An isoleucine on one helix of an ABM domain-containing protein from Porphyromonadaceae lay at the center of the site studied here. Its hydrophobic side chain was surrounded by residues of a nanobody (VHH), whose CDR3 loop reached past it toward lysines on the target's strands. All structures and binding effects described here were computed, not measured.

Target sequence: MIRINVALRVKLENKEKLIEVLRELAVKSRQENGCIGYDIFSNMMEPDRLEIIETWANADVLETHRNTEHFIRLVPQMIALSEEKTTDKFTYEVI

Starting nanobody: QVQLQESGGGLVQAGGSLRLSCAVSGSLSSIYALGWYRQAPGKQREFVASILSSGTTFYRDSVKGRFTISRDNAKNTVYLQMNSLKPEDTAVYYCNALLLDDDILADPEVYWGQGTQVTVSS

Predicted starting complex, target first:
Amino acid sequence: MIRINVALRVKLENKEKLIEVLRELAVKSRQENGCIGYDIFSNMMEPDRLEIIETWANADVLETHRNTEHFIRLVPQMIALSEEKTTDKFTYEVI
Amino acid sequence: QVQLQESGGGLVQAGGSLRLSCAVSGSLSSIYALGWYRQAPGKQREFVASILSSGTTFYRDSVKGRFTISRDNAKNTVYLQMNSLKPEDTAVYYCNALLLDDDILADPEVYWGQGTQVTVSS
């Protein structure tokens, strides 16, 4: 399984707009075959920080995800609304 | 580095047509998608259309059947043919490029043009 953690920093004036983009991205990504989880988090200690936590079954479904209409449409909007973006990607097994 | 330059905007009457062009230059090898977004004053930038390197196209529902995205690989240019224009199509139109590396460990990169104004009068 693959875990992806995307940390975003946003100007507070743009936070609501970014959450709307992320909500649609999450809803549509959860419908994909091989999406185990796709969740949006607001950092309780840093109000300008959001995190996307994604879990994918394998690399093939993740490549399919990158080709979807919602990825192609929404990721550029997410990046444009963000001041910073960092990504961590992990392989793991549930023990 | 990718540079994007839009042209073809202007003033047009409702029901009219315009063709936008976006010239793409620089390091082109990783361009996965070229697209158009638009932004009206006081509104969020919204998706209009995208064309993938495969030729697959996506459209915002409200423009489907009226707008056509295309590309000319020999000229490194993407076009937006806009027909049956409505006043609600009035916006600044931005060309964008989405770069995806084959390595799934690499992050997507996005480049934007400066925009071209489209004004549709009633």

Numbering runs sequentially along each chain, not by an antibody scheme. The central isoleucine, target I72, initially touched binder Y32, L52, F58 and L98. Binder Y37 and W112 lay against target P76, while binder D107 formed salt bridges with target K85 and K89. Every substitution was made in the binder, and each variant was compared with the parent sequence, the best design up to that point.

## Variant 1: positions 58, 98 and 107

Together, F to L at position 58, L to Y at 98 and D to N at 107 yielded a looser predicted binder. In CDR2, the smaller L58 no longer reached target I72. In CDR3, Y98 added contact with target F71, but the neutral N107 gave up both lysine salt bridges and a hydrogen bond to target T87. Lost charge pairing was a plausible cost, although no substitution was isolated. The parent was kept.

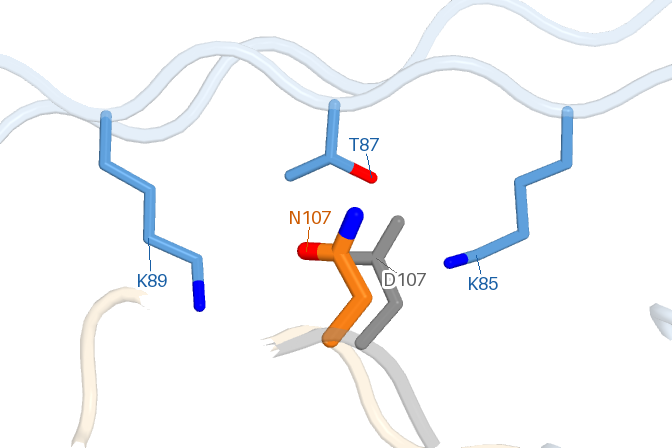
D to N at position 107 near target K85, T87 and K89, with the old side chain gray, the new one orange and target residues blue. Dashes in these pictures mark polar contacts in a single prediction; the discussion ignores those that don't recur across predictions.

## Variant 2: positions 50, 98 and 100

Combining S to G at position 50, L to Y at 98 and L to I at 100 likely disfavored complex formation strongly. G50 lost a marginal contact with target I72. Y98 spread across target F71, I72 and V75, while I100 retained target R66 but lost F71. The tyrosine may have crowded its CDR3 neighbor, and the set was dropped.

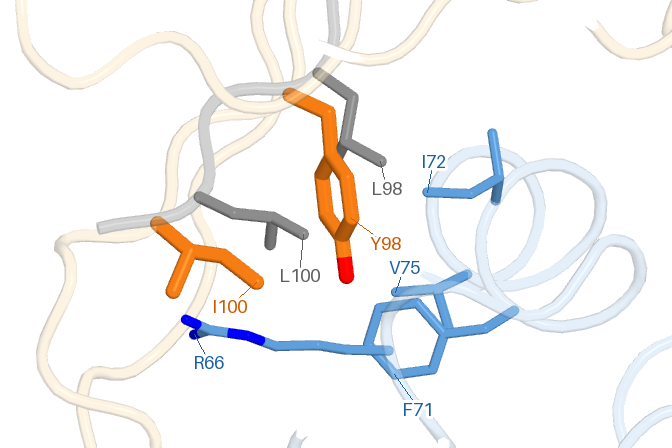
L to Y at position 98 and L to I at 100, with target R66, F71, I72 and V75.

## Variant 3: position 105

The predicted affinity conferred by L to N at position 105 roughly equaled that of the parent sequence. The CDR3 leucine had rested against target K89, which the asparagine only grazed. That hydrophobic contact apparently contributed little, and leucine stayed.

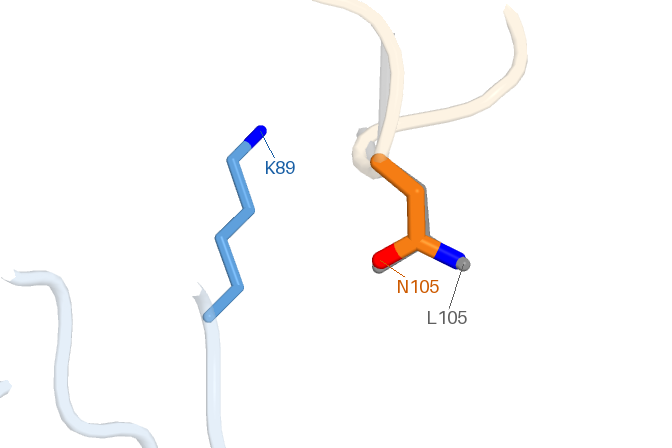
L to N at position 105 beside target K89.

## Variant 4: position 110

Against the parent sequence, V to L at position 110 likely lost on binding. Both side chains touched target P76 and I79, but elsewhere in CDR3, binder L98 lost target I72 and binder L100 lost target F71. The longer side chain may have displaced the loop, so that extra hydrophobic bulk cost contacts elsewhere. Valine was retained.

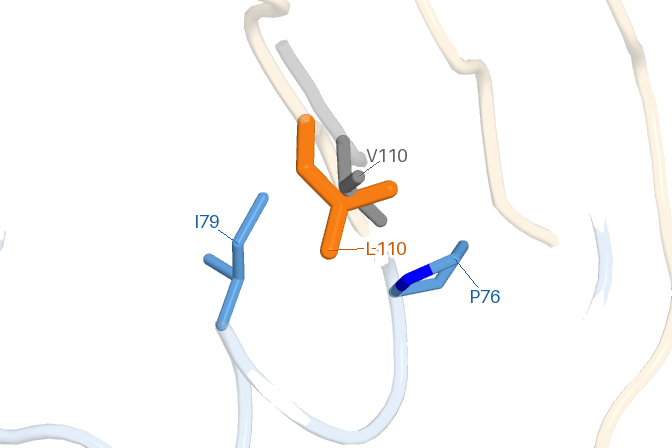
V to L at position 110 against target P76 and I79.

## Variant 5: position 100

With L to P at position 100, the expected result was essentially no change in binding. Proline gave up the leucine's contacts with target R66 and F71, and binder D101 lost its backbone hydrogen bond to R66. Meanwhile, binder Y32 reached target R66 and binder I104 reached target L62. These gains may have offset the losses, but the parent stood.

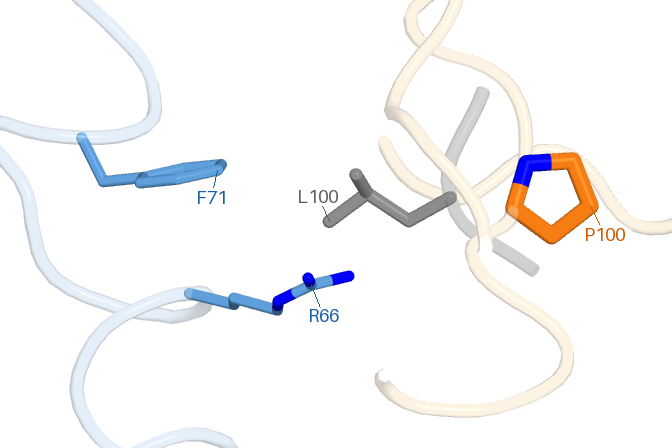
L to P at position 100 near target R66 and F71.

## Variant 6: position 101

D to N at position 101 yielded a binder predicted to be equivalent to the parent. Either CDR3 residue hydrogen-bonded to target R66 through its backbone, which probably explains why the side-chain charge was dispensable. The substitution was not adopted.

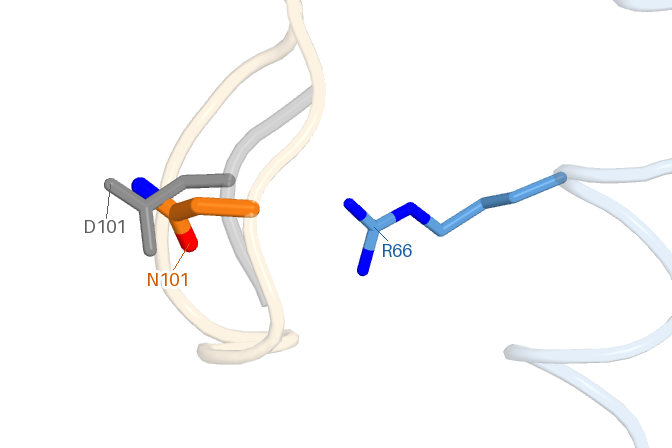
D to N at position 101 beside target R66.

## Variant 7: position 52

L to V at position 52 likely favored complex formation. This CDR2 residue lay against target I72 before and after, so the contacts did not explain the gain. Valine is shorter and has fewer conformations to lose on binding, which may have suited the space. This variant became the parent sequence.

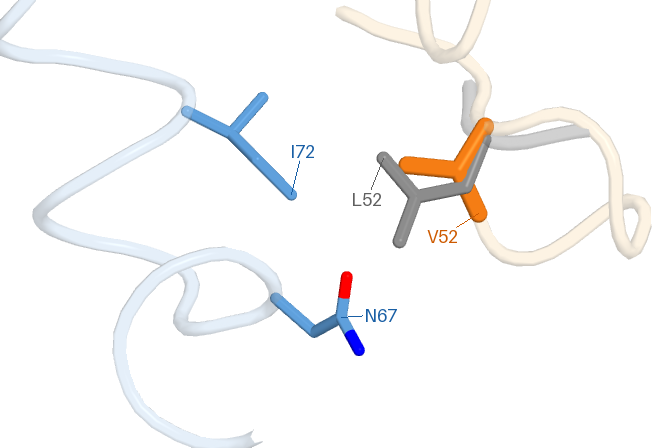
L to V at position 52, with target N67 and I72.

## Variant 8: position 105

The computed affinity conferred by L to W at position 105 about matched the parent's. Tryptophan kept the contact and backbone hydrogen bond with target K89 and extended to target I2 and T91, while binder I104 lost its own bond to K89. Since asparagine had also been neutral here, side-chain size seemed to matter little. Leucine again stayed.

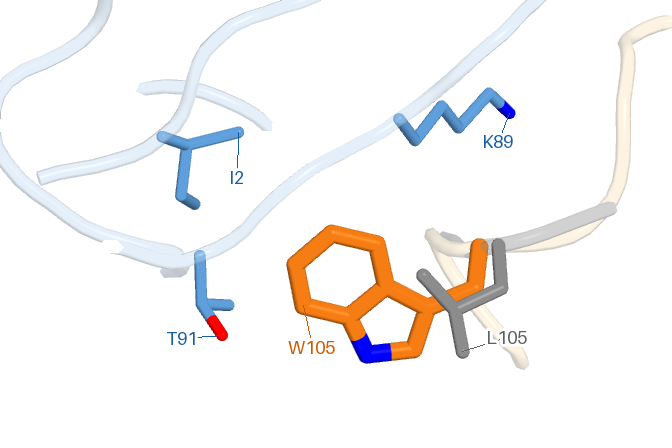
L to W at position 105 among target I2, K89 and T91.

## Variant 9: position 110

Against the parent sequence, V to T at position 110 likely won on binding. Threonine kept target P76 and let go of I79, while binder N96 gained contact with target P76 and binder P108 with target V75. Threonine has valine's shape, with a hydroxyl replacing one methyl. Considered alongside the leucine result, this suggested that a compact side chain let the surrounding loop settle onto the helix. T110 was carried forward.

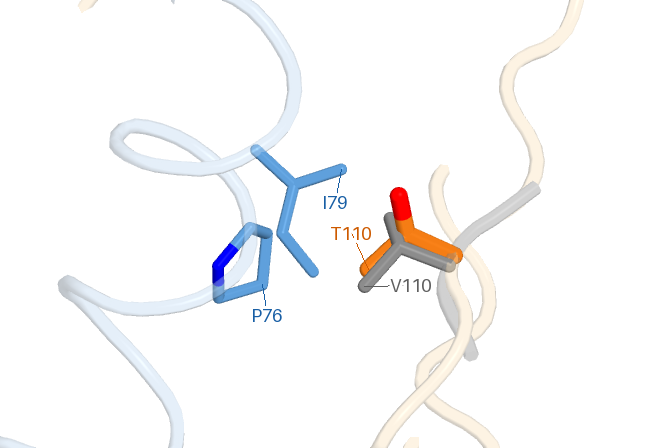
V to T at position 110 near target P76 and I79.

## Variant 10: positions 31, 32 and 58

With I to L at position 31, Y to H at 32 and F to Y at 58, the modelled result was an improvement in binding. In CDR1, residue 31 made no lasting target contact in either form, and H32 exchanged the tyrosine's contacts with target N67 and I72 for a hydrogen bond to the backbone of target R66.

In CDR2, F58 had touched only target E69 in the parent. Y58 lay along target T68, E69 and I72 and hydrogen-bonded to the backbone of N67. Polar groups on the two rings may have satisfied exposed backbone where the target helix gives way to a loop, although their contributions could not be separated. All three substitutions entered the parent sequence.

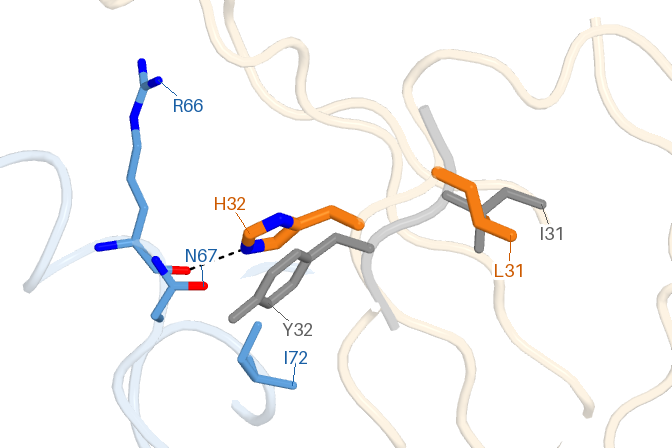
Y to H at position 32 and I to L at 31, with target R66, N67 and I72.

## Variant 11: positions 58, 100 and 104

Y to T at position 58, L to D at 100 and I to Q at 104 together yielded a much looser predicted binder. T58 retained only target E69. D100 formed a salt bridge with target R66 but left F71, and Q104 lost target L62 and a backbone bond to R66. Binder L105 and D107 also lost their bonds to target K89. One new ion pair apparently could not repay such widespread losses, and the parent was kept.

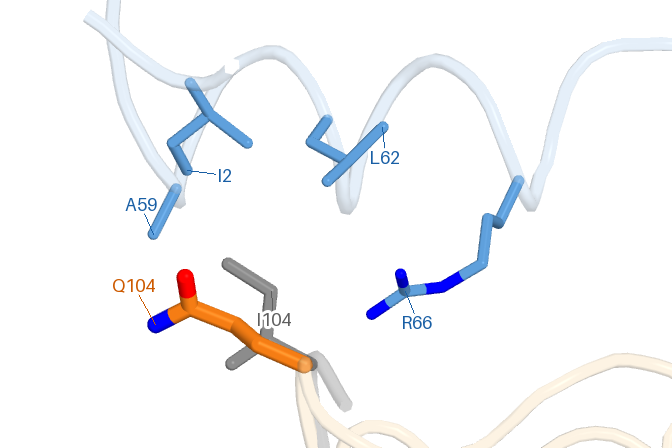
I to Q at position 104, with target I2, A59, L62 and R66.

## Variant 12: positions 100, 102 and 105

The combination of L to F at position 100, D to E at 102 and L to I at 105 likely disfavored complex formation. F100 preserved contact with target R66 and F71, whereas I105 held target K89 only through its backbone. The longer E102 brought its negative charge close to target E63, making repulsion one possible cause. None was adopted.

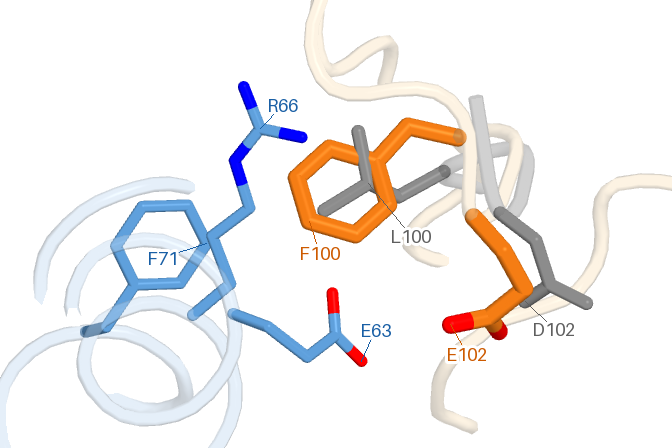
L to F at position 100 and D to E at 102, with target E63, R66 and F71.

## Variant 13: positions 104, 106 and 108

The affinity predicted for I to A at position 104, A to D at 106 and P to M at 108 was about equal to the parent's. A104 lost steady contact with the target, and D106 traded backbone bonds to target R66 and K89 for a salt bridge with target K85. M108 kept target F71 and V75 and reached K85 instead of I79, while binder D102 paired with target R66. Gains and losses in CDR3 may have balanced, and the parent remained.

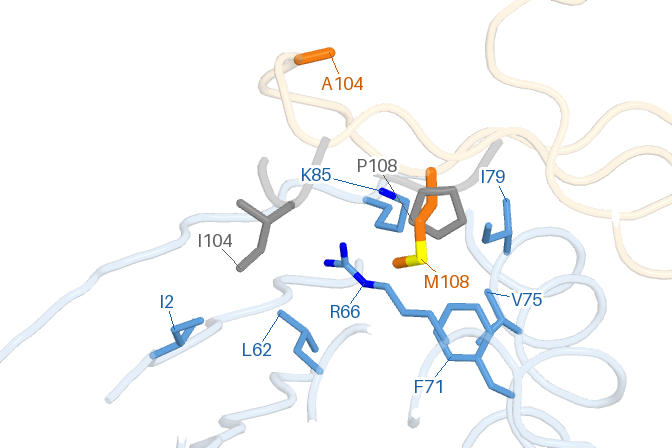
P to M at position 108 and I to A at 104, with target residues including L62, R66, F71, V75 and K85.

## Variant 14: positions 32, 98 and 102

Against the parent sequence, H to S at position 32, L to N at 98 and D to N at 102 likely lost heavily on binding. S32 made no hydrogen bond to target R66, and N102 lost faint contacts with target E63 and R66. Where L98 had covered target I72 and P76, N98 merely brushed P76. Smaller polar residues probably left this hydrophobic surface poorly covered. The variant was set aside.

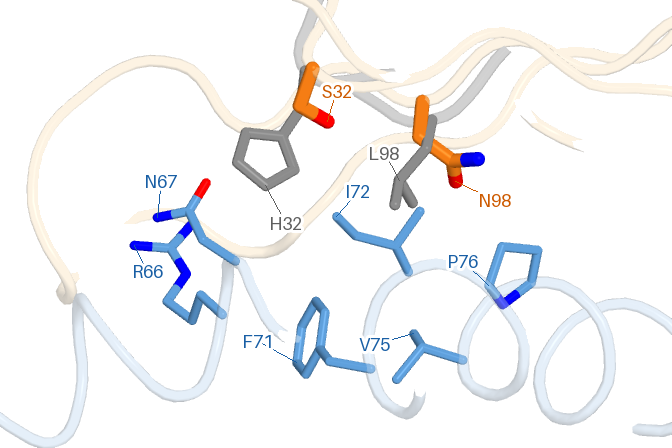
L to N at position 98 and H to S at 32, with target residues including R66, I72 and P76.

## Variant 15: position 96

With N to D at position 96, binding was expected to stay about the same. Contact between this CDR3 residue and target P76 became slight, and the new charge found no target partner. The position appeared to tolerate this similarly sized acid, but asparagine was retained.

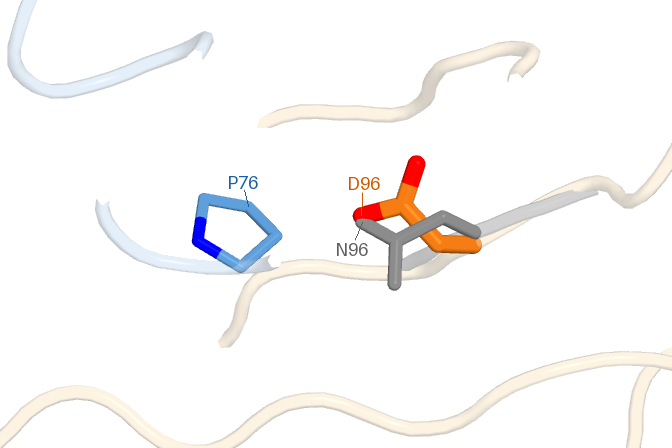
N to D at position 96 beside target P76.

## Variant 16: position 100

L to E at position 100 yielded a looser predicted binder. Glutamate gained a salt bridge and a backbone hydrogen bond with target R66 but left F71. Farther along CDR3, binder L105 and D107 lost their bonds to target K89. Because proline had given up F71 without a net penalty, the likelier cost was the acid itself or the accompanying disturbance at K89. Leucine stayed.

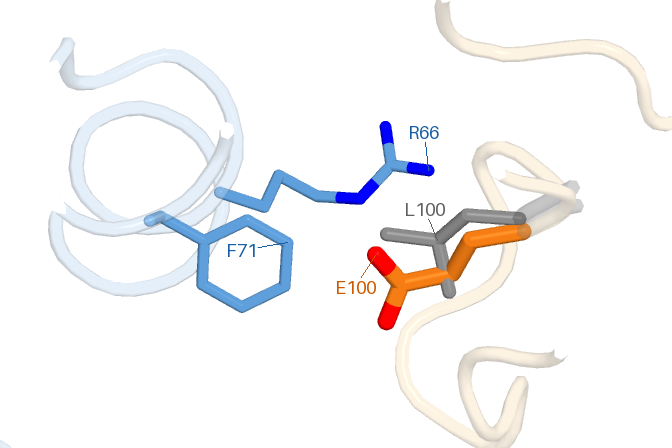
L to E at position 100, with target R66 and F71.

## Variant 17: positions 33, 98 and 107

Together, A to V at position 33, L to Y at 98 and D to Y at 107 likely disfavored complex formation by a wide margin. The nanobody shifted on the target, with V33 moving from target I72 to P76 and Y98 leaving I72 for V75, P76 and I79. Y107 hydrogen-bonded to the backbone of target T87 but could not form the K89 salt bridge. Framework Y37 also lost its bond to the backbone of target R73. Added bulk may have forced the shift, and the parent was kept.

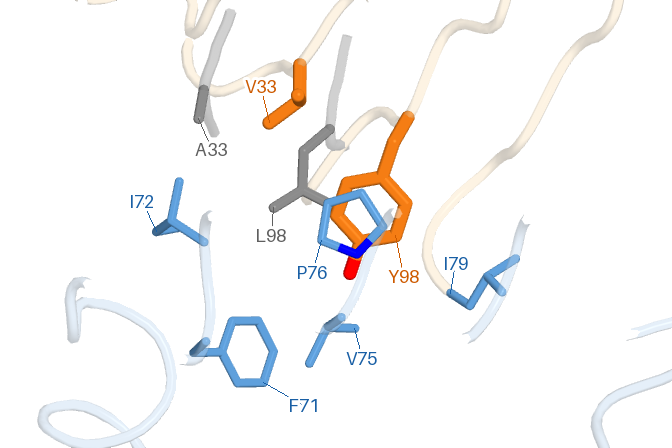
L to Y at position 98 and A to V at 33, with target F71, I72, V75, P76 and I79.

## Variant 18: positions 98, 100 and 102

The predicted affinity conferred by L to H at position 98, L to F at 100 and D to E at 102 trailed the parent's by far. H98 moved from target I72 and P76 to F71 and V75, F100 kept only target R66, and E102 made no stable contact. Variant 12 shared the latter two substitutions and had a milder predicted loss, which cast suspicion on histidine, although that variant also differed at position 105. The set was dropped.

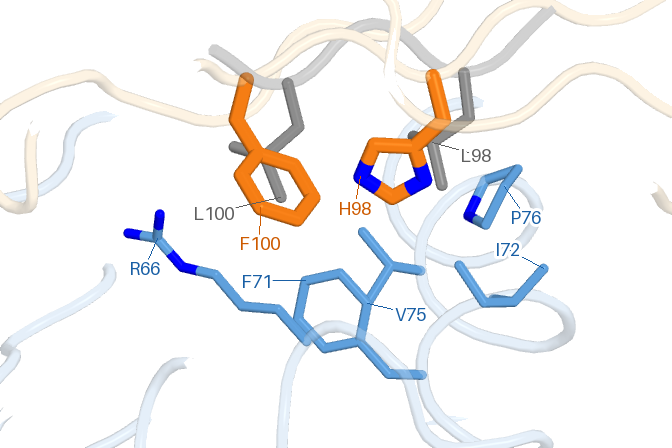
L to H at position 98 and L to F at 100, with target R66, F71, I72, V75 and P76.

## Variant 19: positions 104, 106 and 110

Against the parent sequence, I to D at position 104, A to E at 106 and T to I at 110 likely lost badly on binding. D104 paired with target R66 but abandoned A59 and L62 and approached the like-charged E63. E106 lost backbone bonds to target R66 and K89, and binder D107 lost its K89 salt bridge. I110 reached target I79 while binder L98 lost target I72, echoing the effect of leucine at 110. Both charge and bulk may have contributed, and the parent stood.

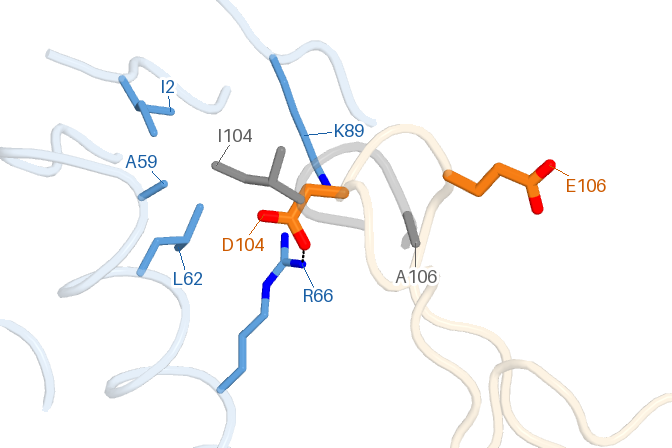
I to D at position 104 and A to E at 106, with target I2, A59, L62, R66 and K89.

## The resulting design

The best design overall was variant 10, carrying L31, H32, V52, Y58 and T110. It was predicted to bind far better than the starting nanobody, with a confidently modelled interface.

Final sequence: QVQLQESGGGLVQAGGSLRLSCAVSGSLSSLHALGWYRQAPGKQREFVASIVSSGTTYYRDSVKGRFTISRDNAKNTVYLQMNSLKPEDTAVYYCNALLLDDDILADPETYWGQGTQVTVSS

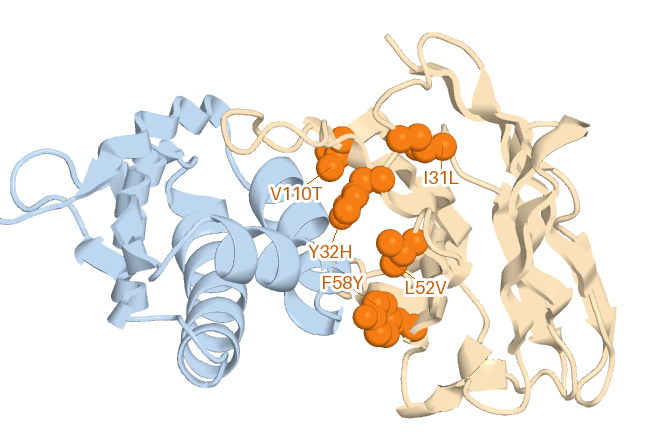
The final complex, with the target pale blue, the binder pale orange and side chains that differ from the start as orange spheres.

The predictions favored close coverage of target I72 and P76 by modestly sized side chains. Valine was preferred at binder position 52 and threonine at 110, where larger aliphatic residues accompanied losses. Every replacement of binder L98 came in a poorer variant, though never alone. Framework Y37, F47 and W112 supported this helical contact but were not varied.

Around that center, the predictions favored binder H32 and Y58, introduced together, as hydrogen-bond partners for the backbone of target R66 and N67. They also favored keeping an acid at binder position 107, since loss of its salt bridge to target K89 consistently accompanied weaker predicted binding. Positions 96, 101 and 105 tolerated the single substitutions tried. The features to avoid were added bulk at 110, rings or polar residues at 98, and new acids at 100 or 104, where pairing with target R66 came with lost contacts elsewhere in CDR3.